# Substitutions in a minibinder against HutD

The target is the HutD protein from Bacillota.

Target sequence: MDYKIVKSEDFVVTQWSGGNTTQFVIYPEDSTLSKRDFDWRISSASFTTSSSQFSDFSGFQRYLLPLQGELFVEHENLYKRTLFPYDVEYFYGKWTTKSNNSLDCIDFNFIVREDLQANLAILKEDDLYAPKKTGKLILYSKENSVIQISETEESNINLDAESLLIIVEEEILNCIKIIQCGSPVIICEVN

Starting binder sequence: MSLKEAIRALREAGREAVRTGDPVKRLAFIRRARDVVEMAADSPSELLKVMAQQIANFNGSERSSTAEKLEELDALFDALLAQ

In silico complex, binder last:
């Protein structure tokens, strides 16, 4: 099982008229948001305005949650929902979606091609995550955490706050355990 | 039983889980959602897939009132049944 840690100095920050977006990771590495040629992307946004219209992301499925503050999401002609921290909204990128946010809102976005299998879960101290298939697991938390990636005690990883842990499982599935965490740990799976 | 009948029954299981806050009823709600997706076989609608994922992640916000939670649940199911 291979893993790597991506630290905040390696993240790409983009300023825009309504706030800032931090791209934690995009895969493949040579893909871009503007070309829509990525398989999956993880990012976080902060806001200076209180409303947004989402871009069309046809061909993608999406997971959205606030890390702090509140989000109000309306999917045109379908439904609307209010999200508090760590409430997960799953939806399709081709849907017409508007949002409102508190000005202190910071969100988390996981965008994946529709033809890939994906999952997102929120884990607490002592929780286990059983991957559905071999592939990639991506872990993030606002606070320091200790992650066990195999059944041996010697496999514990110290994940610094706001760093990204990327795990590649090629042949043997291992359960992931949260040994300690200061905030909920987000785990994204893509197969 | 038809898919729409199963969706209506699932809605009632969800309402019961929200009204009571009972973890046993919450687990039953989650299990019934999986059963409904299986009834759609190879071609579940997008909204049905969204419903199943949101139910799997459903913890109920502690900041929302019971009335707000019921309203959100009903809005999702209204959209499902209008298809």
């Amino acid at each position: 099982m291979d893993y790597k840690i991506v630290k905040s100095e390696d993240f790409v920050v983009t300023q825009w008229s309504g706030g800032n977006t931090t791209q934690f990771v995009i895969y493949p590495e040579d893909s871009t948001l503007s070309k829509r040629d990525f398989d999956w992307r993880i990012s976080s946004a902060s806001f200076t305005t209180s409303s947004s219209q989402f871009s069309d992301f046809s061909g993608f499925q999406r997971y959205l949650l606030p890390l702090q503050g509140e989000l109000f999401v309306e999917h045109e002609n379908l439904y609307k929902r209010t999200l508090f921290p760590y409430d997960v909204e799953y939806f399709y990128g081709k849907w017409t979606t508007k949002s409102n946010n508190s000005l202190d809102c910071i969100d988390f976005n996981f965008i994946v091609r529709e033809d890939l299998q994906a999952n997102l879960a929120i884990l607490k101290e002592d929780d286990l995550y059983a991957p559905k298939k071999t592939g990639k697991l991506i872990l993030y938390s606002k606070e320091n955490s200790v992650i066990q990636i195999s059944e041996t005690e010697e496999s514990n990883i110290n994940l610094d706050a706001e760093s990204l842990l990327i795990i590649v499982e090629e042949e043997i599935l291992n359960c992931i355990k949260i040994i300690q965490c200061g905030s909920p740990v987000i785990i994204c799976e893509v197969n | 039983m038809s898919l729409k009948e199963a969706i209506r029954a699932l809605r009632e299981a969800g309402r019961e889980a929200v009204r009571t806050g009972d973890p046993v009823k919450r687990l039953a709600f989650i299990r019934r959602a999986r059963d409904v997706v299986e009834m759609a076989a190879d071609s579940p609608s997008e909204l049905l897939k969204v419903m199943a994922q949101q139910i799997a992640n459903f913890n109920g916000s502690e900041r929302s009132s019971t009335a707000e939670k019921l309203e959100e649940l009903d809005a999702l199911f209204d959209a499902l049944l209008a298809q």

All structures and binding outcomes here come from computation, not from measurement.

Trial 1. Does Q54R/N59S make the starting design bind the target better? Prediction: Yes, binding goes up greatly. In binder helix 3, Gln54 hydrogen-bonds to target Tyr79 and Glu89. Arg54 instead forms a salt bridge with Glu89 and lies against target Arg81, despite their like charges. Binder residue 59 has no lasting contact in either form, so the salt bridge is the likelier cause, though neither substitution is tested alone. Both are carried forward in the best design so far.

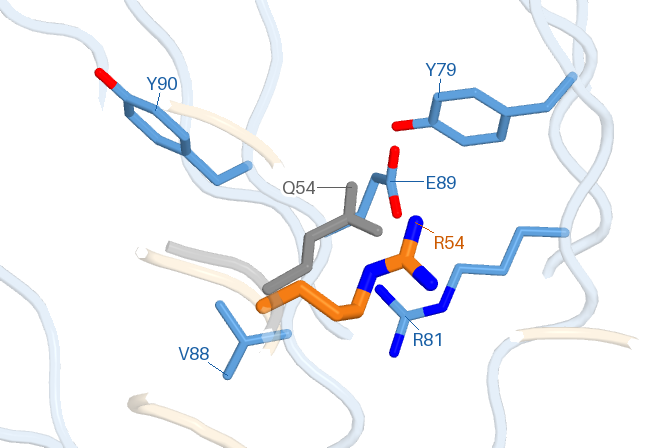
Q54R, with the old side chain in gray, the new one in orange, and target residues including Tyr79, Arg81 and Glu89 in blue. In every panel, a dashed line is a polar contact in that particular model; a bond that most other predictions lack is treated as absent in the text.

Trial 2. What is the net effect of R31L/Q53R on the best design so far? Prediction: A net loss in binding. Binder Gln53 rests against target Tyr63 and Tyr90 and hydrogen-bonds to Asn119. Arg53 keeps Tyr90 but moves its hydrogen bond to Tyr63, while binder Leu47 leaves target Leu78. Binder position 31 holds no contact before or after, although an indirect cost there remains possible.

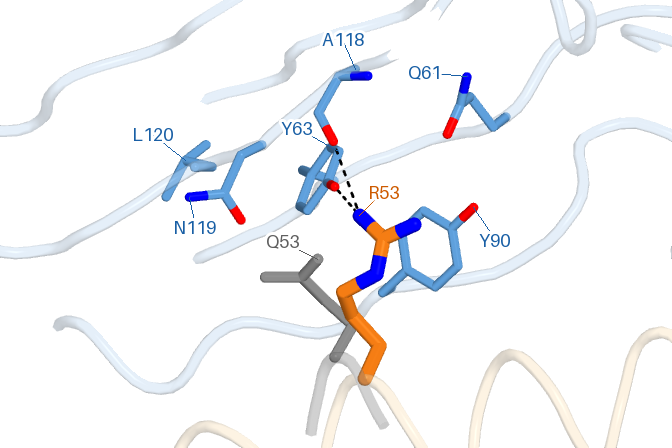
Q53R beside target Tyr63, Tyr90 and Asn119.

Trial 3. What happens to binding with K49I/S64A/A75G? Prediction: It gets much weaker. Binder positions 49 and 75 only graze the target either way. Ala64 settles against target Phe84, and binder Gln53 loses target Tyr63. These small changes hardly explain the drop; glycine, which favors helices less than alanine does, may loosen binder helix 4.

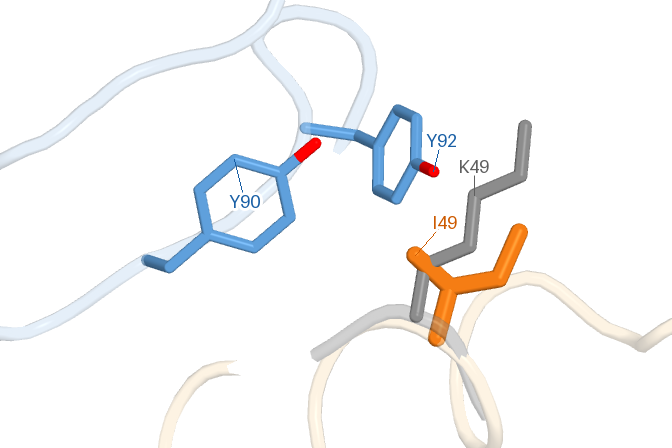
K49I beside target Tyr90 and Tyr92.

Trial 4. How is binding affected by E46R/L47E/A75D? Prediction: Very negatively. The variant has no reliable placement on the target, so only the old contacts offer clues. Binder Glu46 pairs with target Lys94, which arginine would be expected to repel. Binder Leu47 lies among target Leu78, Tyr79 and Trp95, a hydrophobic patch probably ill suited to glutamate, and Asp75 would add another charge nearby.

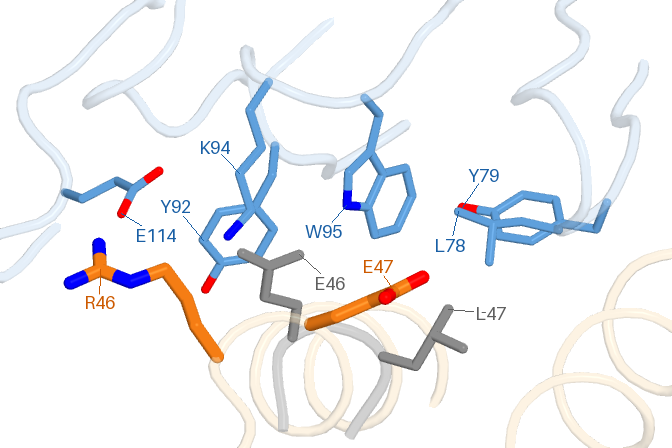
E46R/L47E laid onto the earlier design's pose, near target Leu78, Tyr79, Lys94 and Trp95.

Trial 5. Does E46M/R54H/A79Q improve binding? Prediction: No, the variant binds far worse. Binder Met46 lies against target Tyr92 and Lys94 but gives up the salt bridge to Lys94 and the hydrogen bond to Trp95. His54 likewise loses the bridge to target Glu89. His54 and Gln79 gain hydrogen bonds to the target backbone at Tyr90 and Leu78, respectively, but these apparently cannot replace the charge pairs.

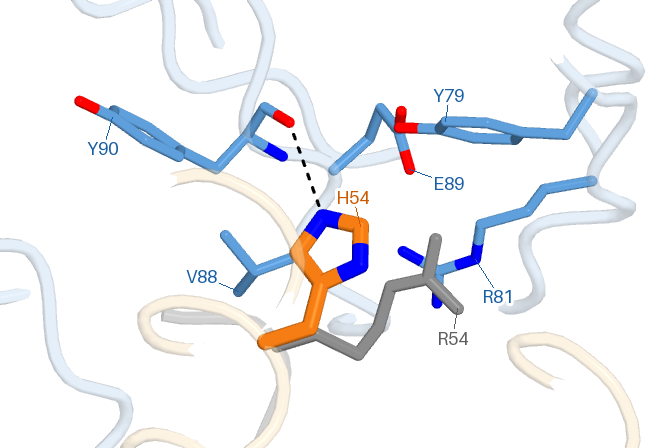
R54H among target Tyr79, Arg81, Glu89 and Tyr90.

Trial 6. What is the net effect of V50A/A75I? Prediction: A large net loss in binding. Binder Val50 sits among the rings of target Tyr90, Tyr92 and Trp95, and the smaller alanine no longer reaches Tyr92. Binder Leu47 and Gln53 also lose target Leu78 and Tyr63, respectively. Since binder position 75 only brushes target Tyr79 in either form, an underfilled aromatic patch is the more plausible cause.

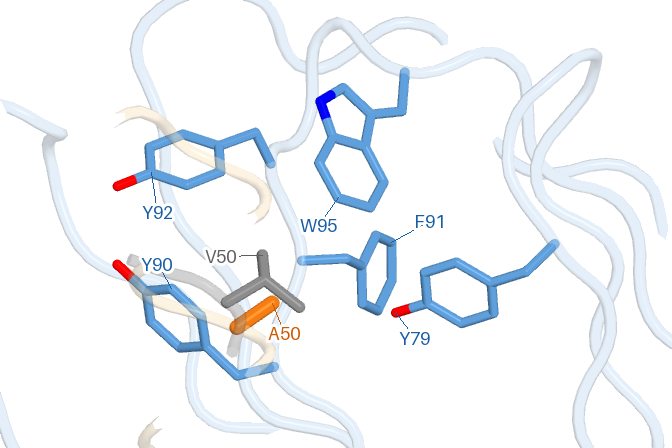
V50A against target Tyr90, Tyr92 and Trp95.

Trial 7. What happens to binding if we make Q53N/L76E? Prediction: It weakens sharply. Binder Asn53 keeps target Tyr90 and hydrogen-bonds to Tyr63 in place of Asn119. In helix 4, Glu76 loses the contact that leucine makes with target Tyr79, plausibly because a carboxylate suits that ring poorly. The binder shifts, bringing helix 2 onto target Asp127, Leu128 and Lys132 while its Leu47 leaves target Leu78 and Trp95.

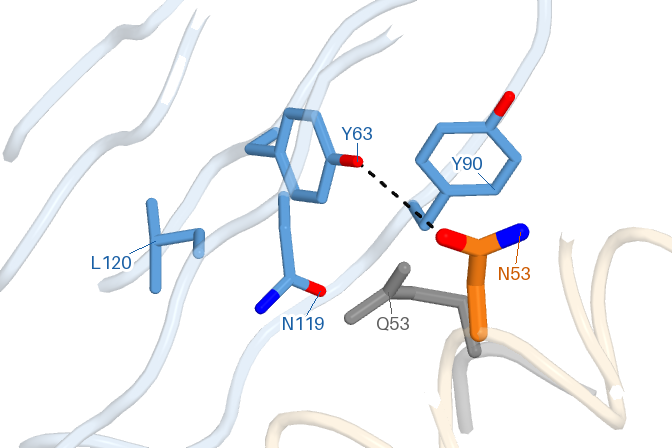
Q53N near target Tyr63, Tyr90 and Asn119.

Trial 8. How does R54M/N57V/S61L affect binding? Prediction: Very negatively. No dependable bound arrangement emerges, so the new contacts are unknown. Methionine cannot reproduce the salt bridge from binder Arg54 to target Glu89, and a valine side chain cannot supply the hydrogen bond from binder Asn57 to the backbone of target Leu120. These losses probably matter more than replacing binder Ser61, which only skims the target.

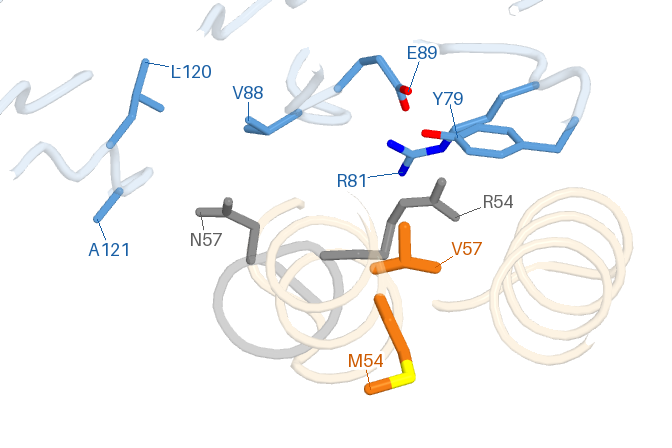
R54M/N57V laid onto the earlier design's pose, near target Arg81, Val88, Glu89 and Leu120.

Trial 9. Does L27E/R63P strengthen binding? Prediction: No, binding is far worse. Binder position 27 has no stable contact with either side chain. Arg63, in a binder loop, leans on target Phe84, and proline loses that contact. Binder Arg54 also loses its bridge to target Glu89, and binder Glu72 its packing against target Arg81. Proline may reshape the loop and disturb the neighboring helices, though Glu27 could contribute too.

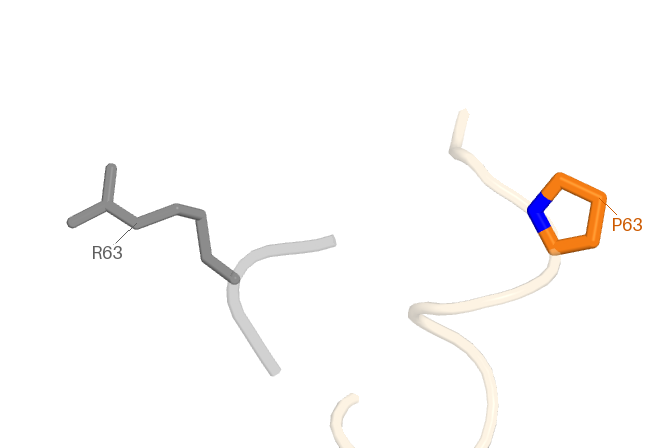
R63P, with the old binder laid onto the new pose and no target residue close enough to draw.

Trial 10. What is the net result of Q53R/S59N/A82R? Prediction: A net loss in binding. Binder Arg53 stays on target Tyr90 but trades Tyr63 and Asn119 for a hydrogen bond to the backbone of Ala118. Arg82 gains one to the backbone of target Leu78, and binder position 59, restored to asparagine, still has no regular partner. The contacts do not single out a cause.

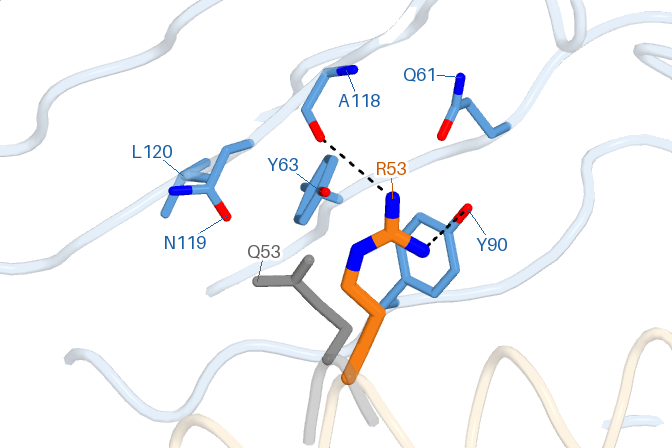
Q53R near target Tyr63, Tyr90, Ala118 and Asn119.

Trial 11. What happens to binding with E46Y/K49Y/Q53W? Prediction: It gets weaker. The new rings all find partners: Tyr46 on target Tyr92 and Lys94, Tyr49 on target Tyr90 and Tyr92, and Trp53 on target Tyr63, Val88 and Tyr90. The binder also shifts so that helix 2 meets target Asp126 to Leu128. However, the salt bridge to target Lys94 disappears, and binder positions 46 and 47 both let go of target Trp95, which may outweigh the added packing.

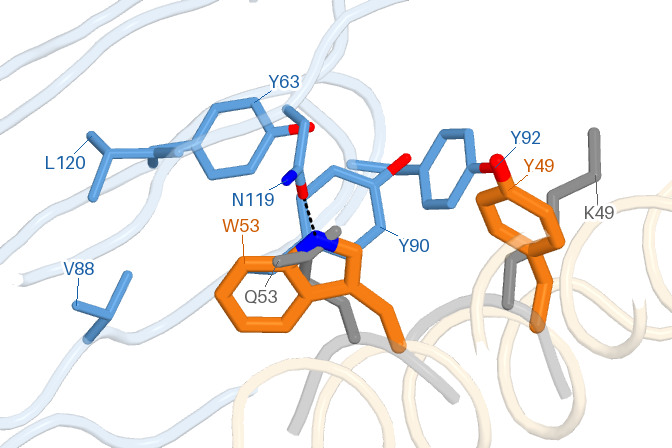
Q53W and K49Y against target Tyr63, Val88, Tyr90 and Tyr92.

Trial 12. How is binding affected by Q53N/S61L/E72D? Prediction: Hardly at all. Binder Asn53 hydrogen-bonds to target Tyr63 and retains Tyr90, while Asp72 preserves glutamate's salt bridge with target Arg81. Leu61 reaches target Ile122, Leu123, Lys124 and Pro184, with no net benefit to the variant, which is not kept. Tolerance of Q53N and S61L here suggests that their companions account for the drops in trials 7 and 8.

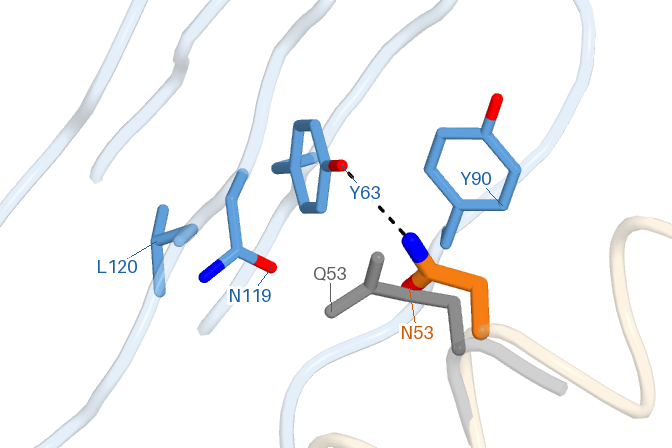
Q53N beside target Tyr63, Tyr90, Asn119 and Leu120.

Trial 13. Does E46V/R54E make the design bind better? Prediction: No, it binds much worse. The variant cannot be placed with confidence, so the explanation is inferred from the old contacts. Valine removes the binder's charge partner for target Lys94 and its hydrogen bond to target Trp95. Glu54 would face target Glu89 with a like charge, turning attraction into repulsion.

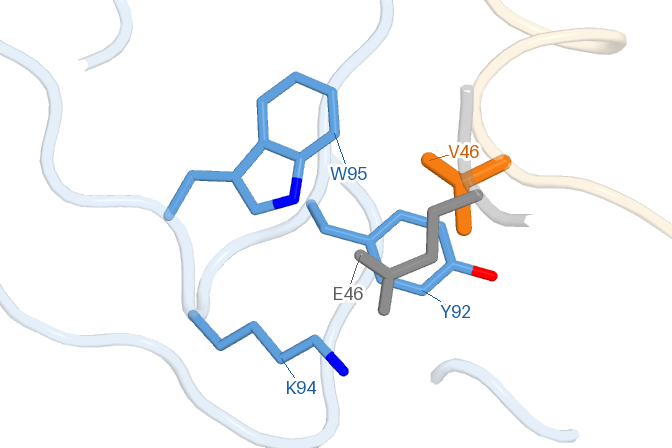
E46V near target Tyr92, Lys94 and Trp95.

Trial 14. What is the net effect of R54D/L76I? Prediction: A large net loss in binding. Binder Asp54 forms a salt bridge with target Arg81 in place of arginine's bridge with Glu89. Ile76 stays on target Tyr79, while binder Arg63 and Ala79 lose target Phe84 and Leu78, respectively. As L76I is conservative, the charge reversal is the likelier cause, suggesting that the two salt bridges are not interchangeable.

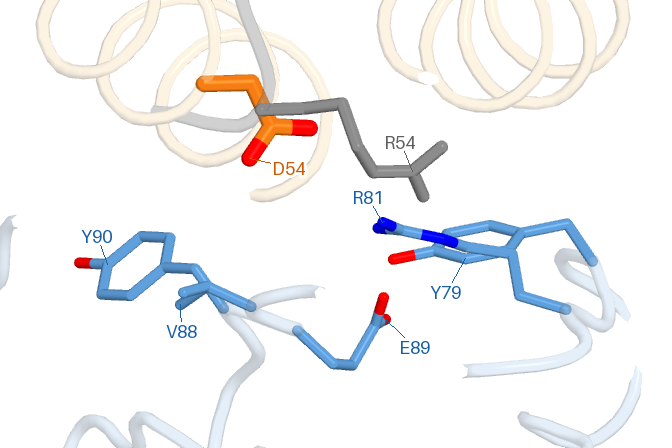
R54D among target Tyr79, Arg81 and Glu89.

Trial 15. What happens to binding if we choose V50Y/Q53M/E72W? Prediction: It becomes far weaker. There is no trustworthy model of this complex, and any of the substitutions could be responsible. Tyr50 may be too large for valine's place among target Tyr90, Tyr92 and Trp95. Met53 would forfeit glutamine's hydrogen bond to target Asn119, and Trp72 cannot form glutamate's salt bridge with target Arg81.

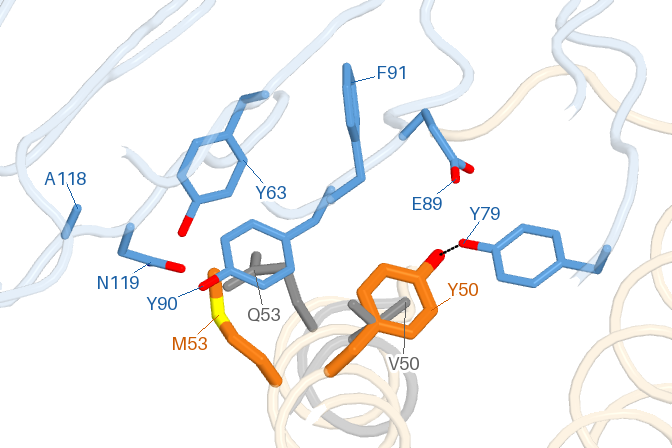
V50Y/Q53M near target Tyr63, Tyr79, Tyr90 and Asn119.

Trial 16. How does R54K/N57L affect binding? Prediction: Very negatively. Binder Lys54 keeps the salt bridge to target Glu89 but lies against Tyr79 instead of Arg81. Leu57 touches target Tyr63, Val88 and Leu120, yet lacks asparagine's hydrogen bond to the Leu120 backbone. Binder Leu47 and Ala79 both leave target Leu78. A positive charge at binder position 54 thus seems insufficient: arginine's shape, the Asn57 hydrogen bond, or both may matter.

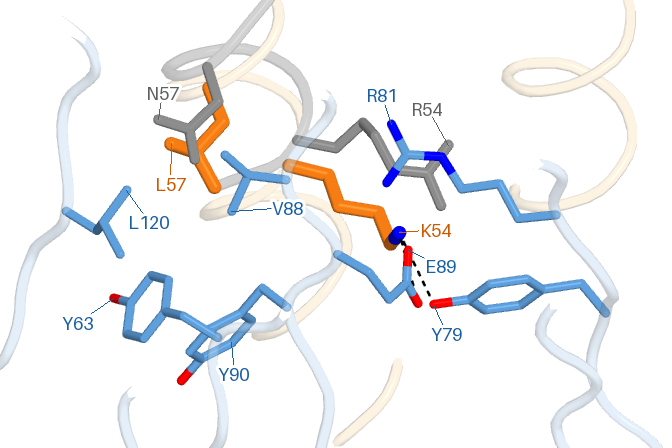
R54K/N57L among target Tyr63, Tyr79, Arg81, Glu89 and Leu120.

Trial 17. Does I30R/Q53R/E62Q improve binding? Prediction: Yes, binding goes up. Binder positions 30 and 62 go from having no steady partner to joining the interface: Arg30 hydrogen-bonds to the backbone of target Leu128, and Gln62 rests on target Pro184. Arg53 hydrogen-bonds to target Tyr63 and keeps Tyr90. The binder shifts, bringing its Pro23, Arg26 and Leu27 onto target Asp126, Asp127 and Leu128, while its Leu47 leaves target Leu78 and Trp95. Because Q53R accompanies losses in trials 2 and 10, the gain may depend on I30R, E62Q or the combination. All three substitutions are carried forward.

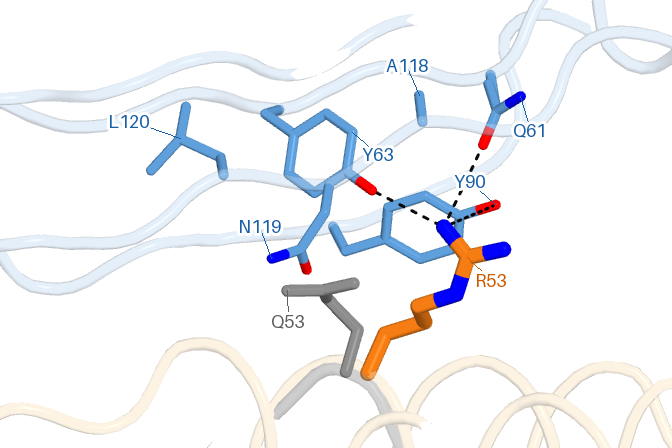
Q53R with target Gln61, Tyr63, Tyr90 and Asn119.

The best design overall comes from trial 17 and carries I30R/Q53R/Q54R/N59S/E62Q. It is predicted to bind far better than the starting design, and its interface is modelled with confidence.

Final binder sequence: MSLKEAIRALREAGREAVRTGDPVKRLAFRRRARDVVEMAADSPSELLKVMARRIANFSGSQRSSTAEKLEELDALFDALLAQ

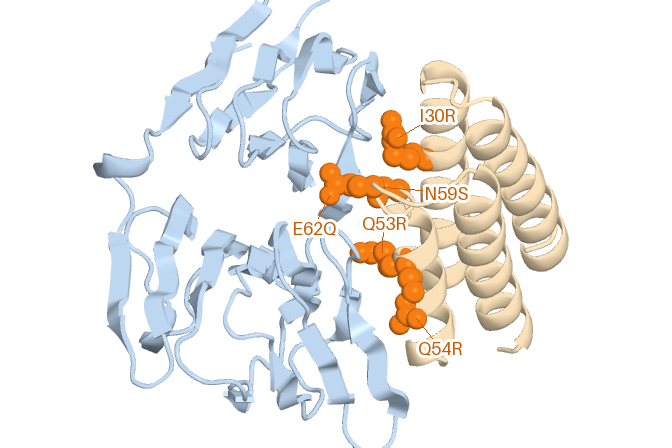
The whole final complex, with the target in pale blue, the binder in pale orange and the side chains that differ from the start as orange spheres.

The predictions favor a binder that lays helix 3 across the target's strands, with a hydrophobic center flanked by charge pairs. At the center, a medium-sized nonpolar side chain, Val50, fits target Tyr90, Tyr92 and Trp95, while binder Leu47 covers target Tyr79. On the flanks, binder Glu46 pairs with target Lys94, and binder Arg54 with target Glu89. Binder Asn57 adds a hydrogen bond to the backbone of target Leu120. Binder position 53 appears more flexible, accepting glutamine, asparagine or arginine near target Tyr63 and Tyr90, depending on the accompanying substitutions.

The favored design extends this core along helix 2. Binder Arg26 and Arg34 pair with target Asp127 and Glu189, binder Asp35 and Glu38 with target Lys132, and binder Leu27 and Arg30 engage target Leu128. Contacts from this helix also appear in variants predicted to bind worse, so they seem to help only while the rest of the design holds.

The predictions disfavor variants that remove or reverse the charges at binder positions 46 and 54, shrink or greatly enlarge Val50, make position 57 hydrophobic, replace Leu27, Leu47 or Leu76 with glutamate, or put proline at 63 or glycine at 75. Every trial combines substitutions, so each of these single-position preferences remains an inference.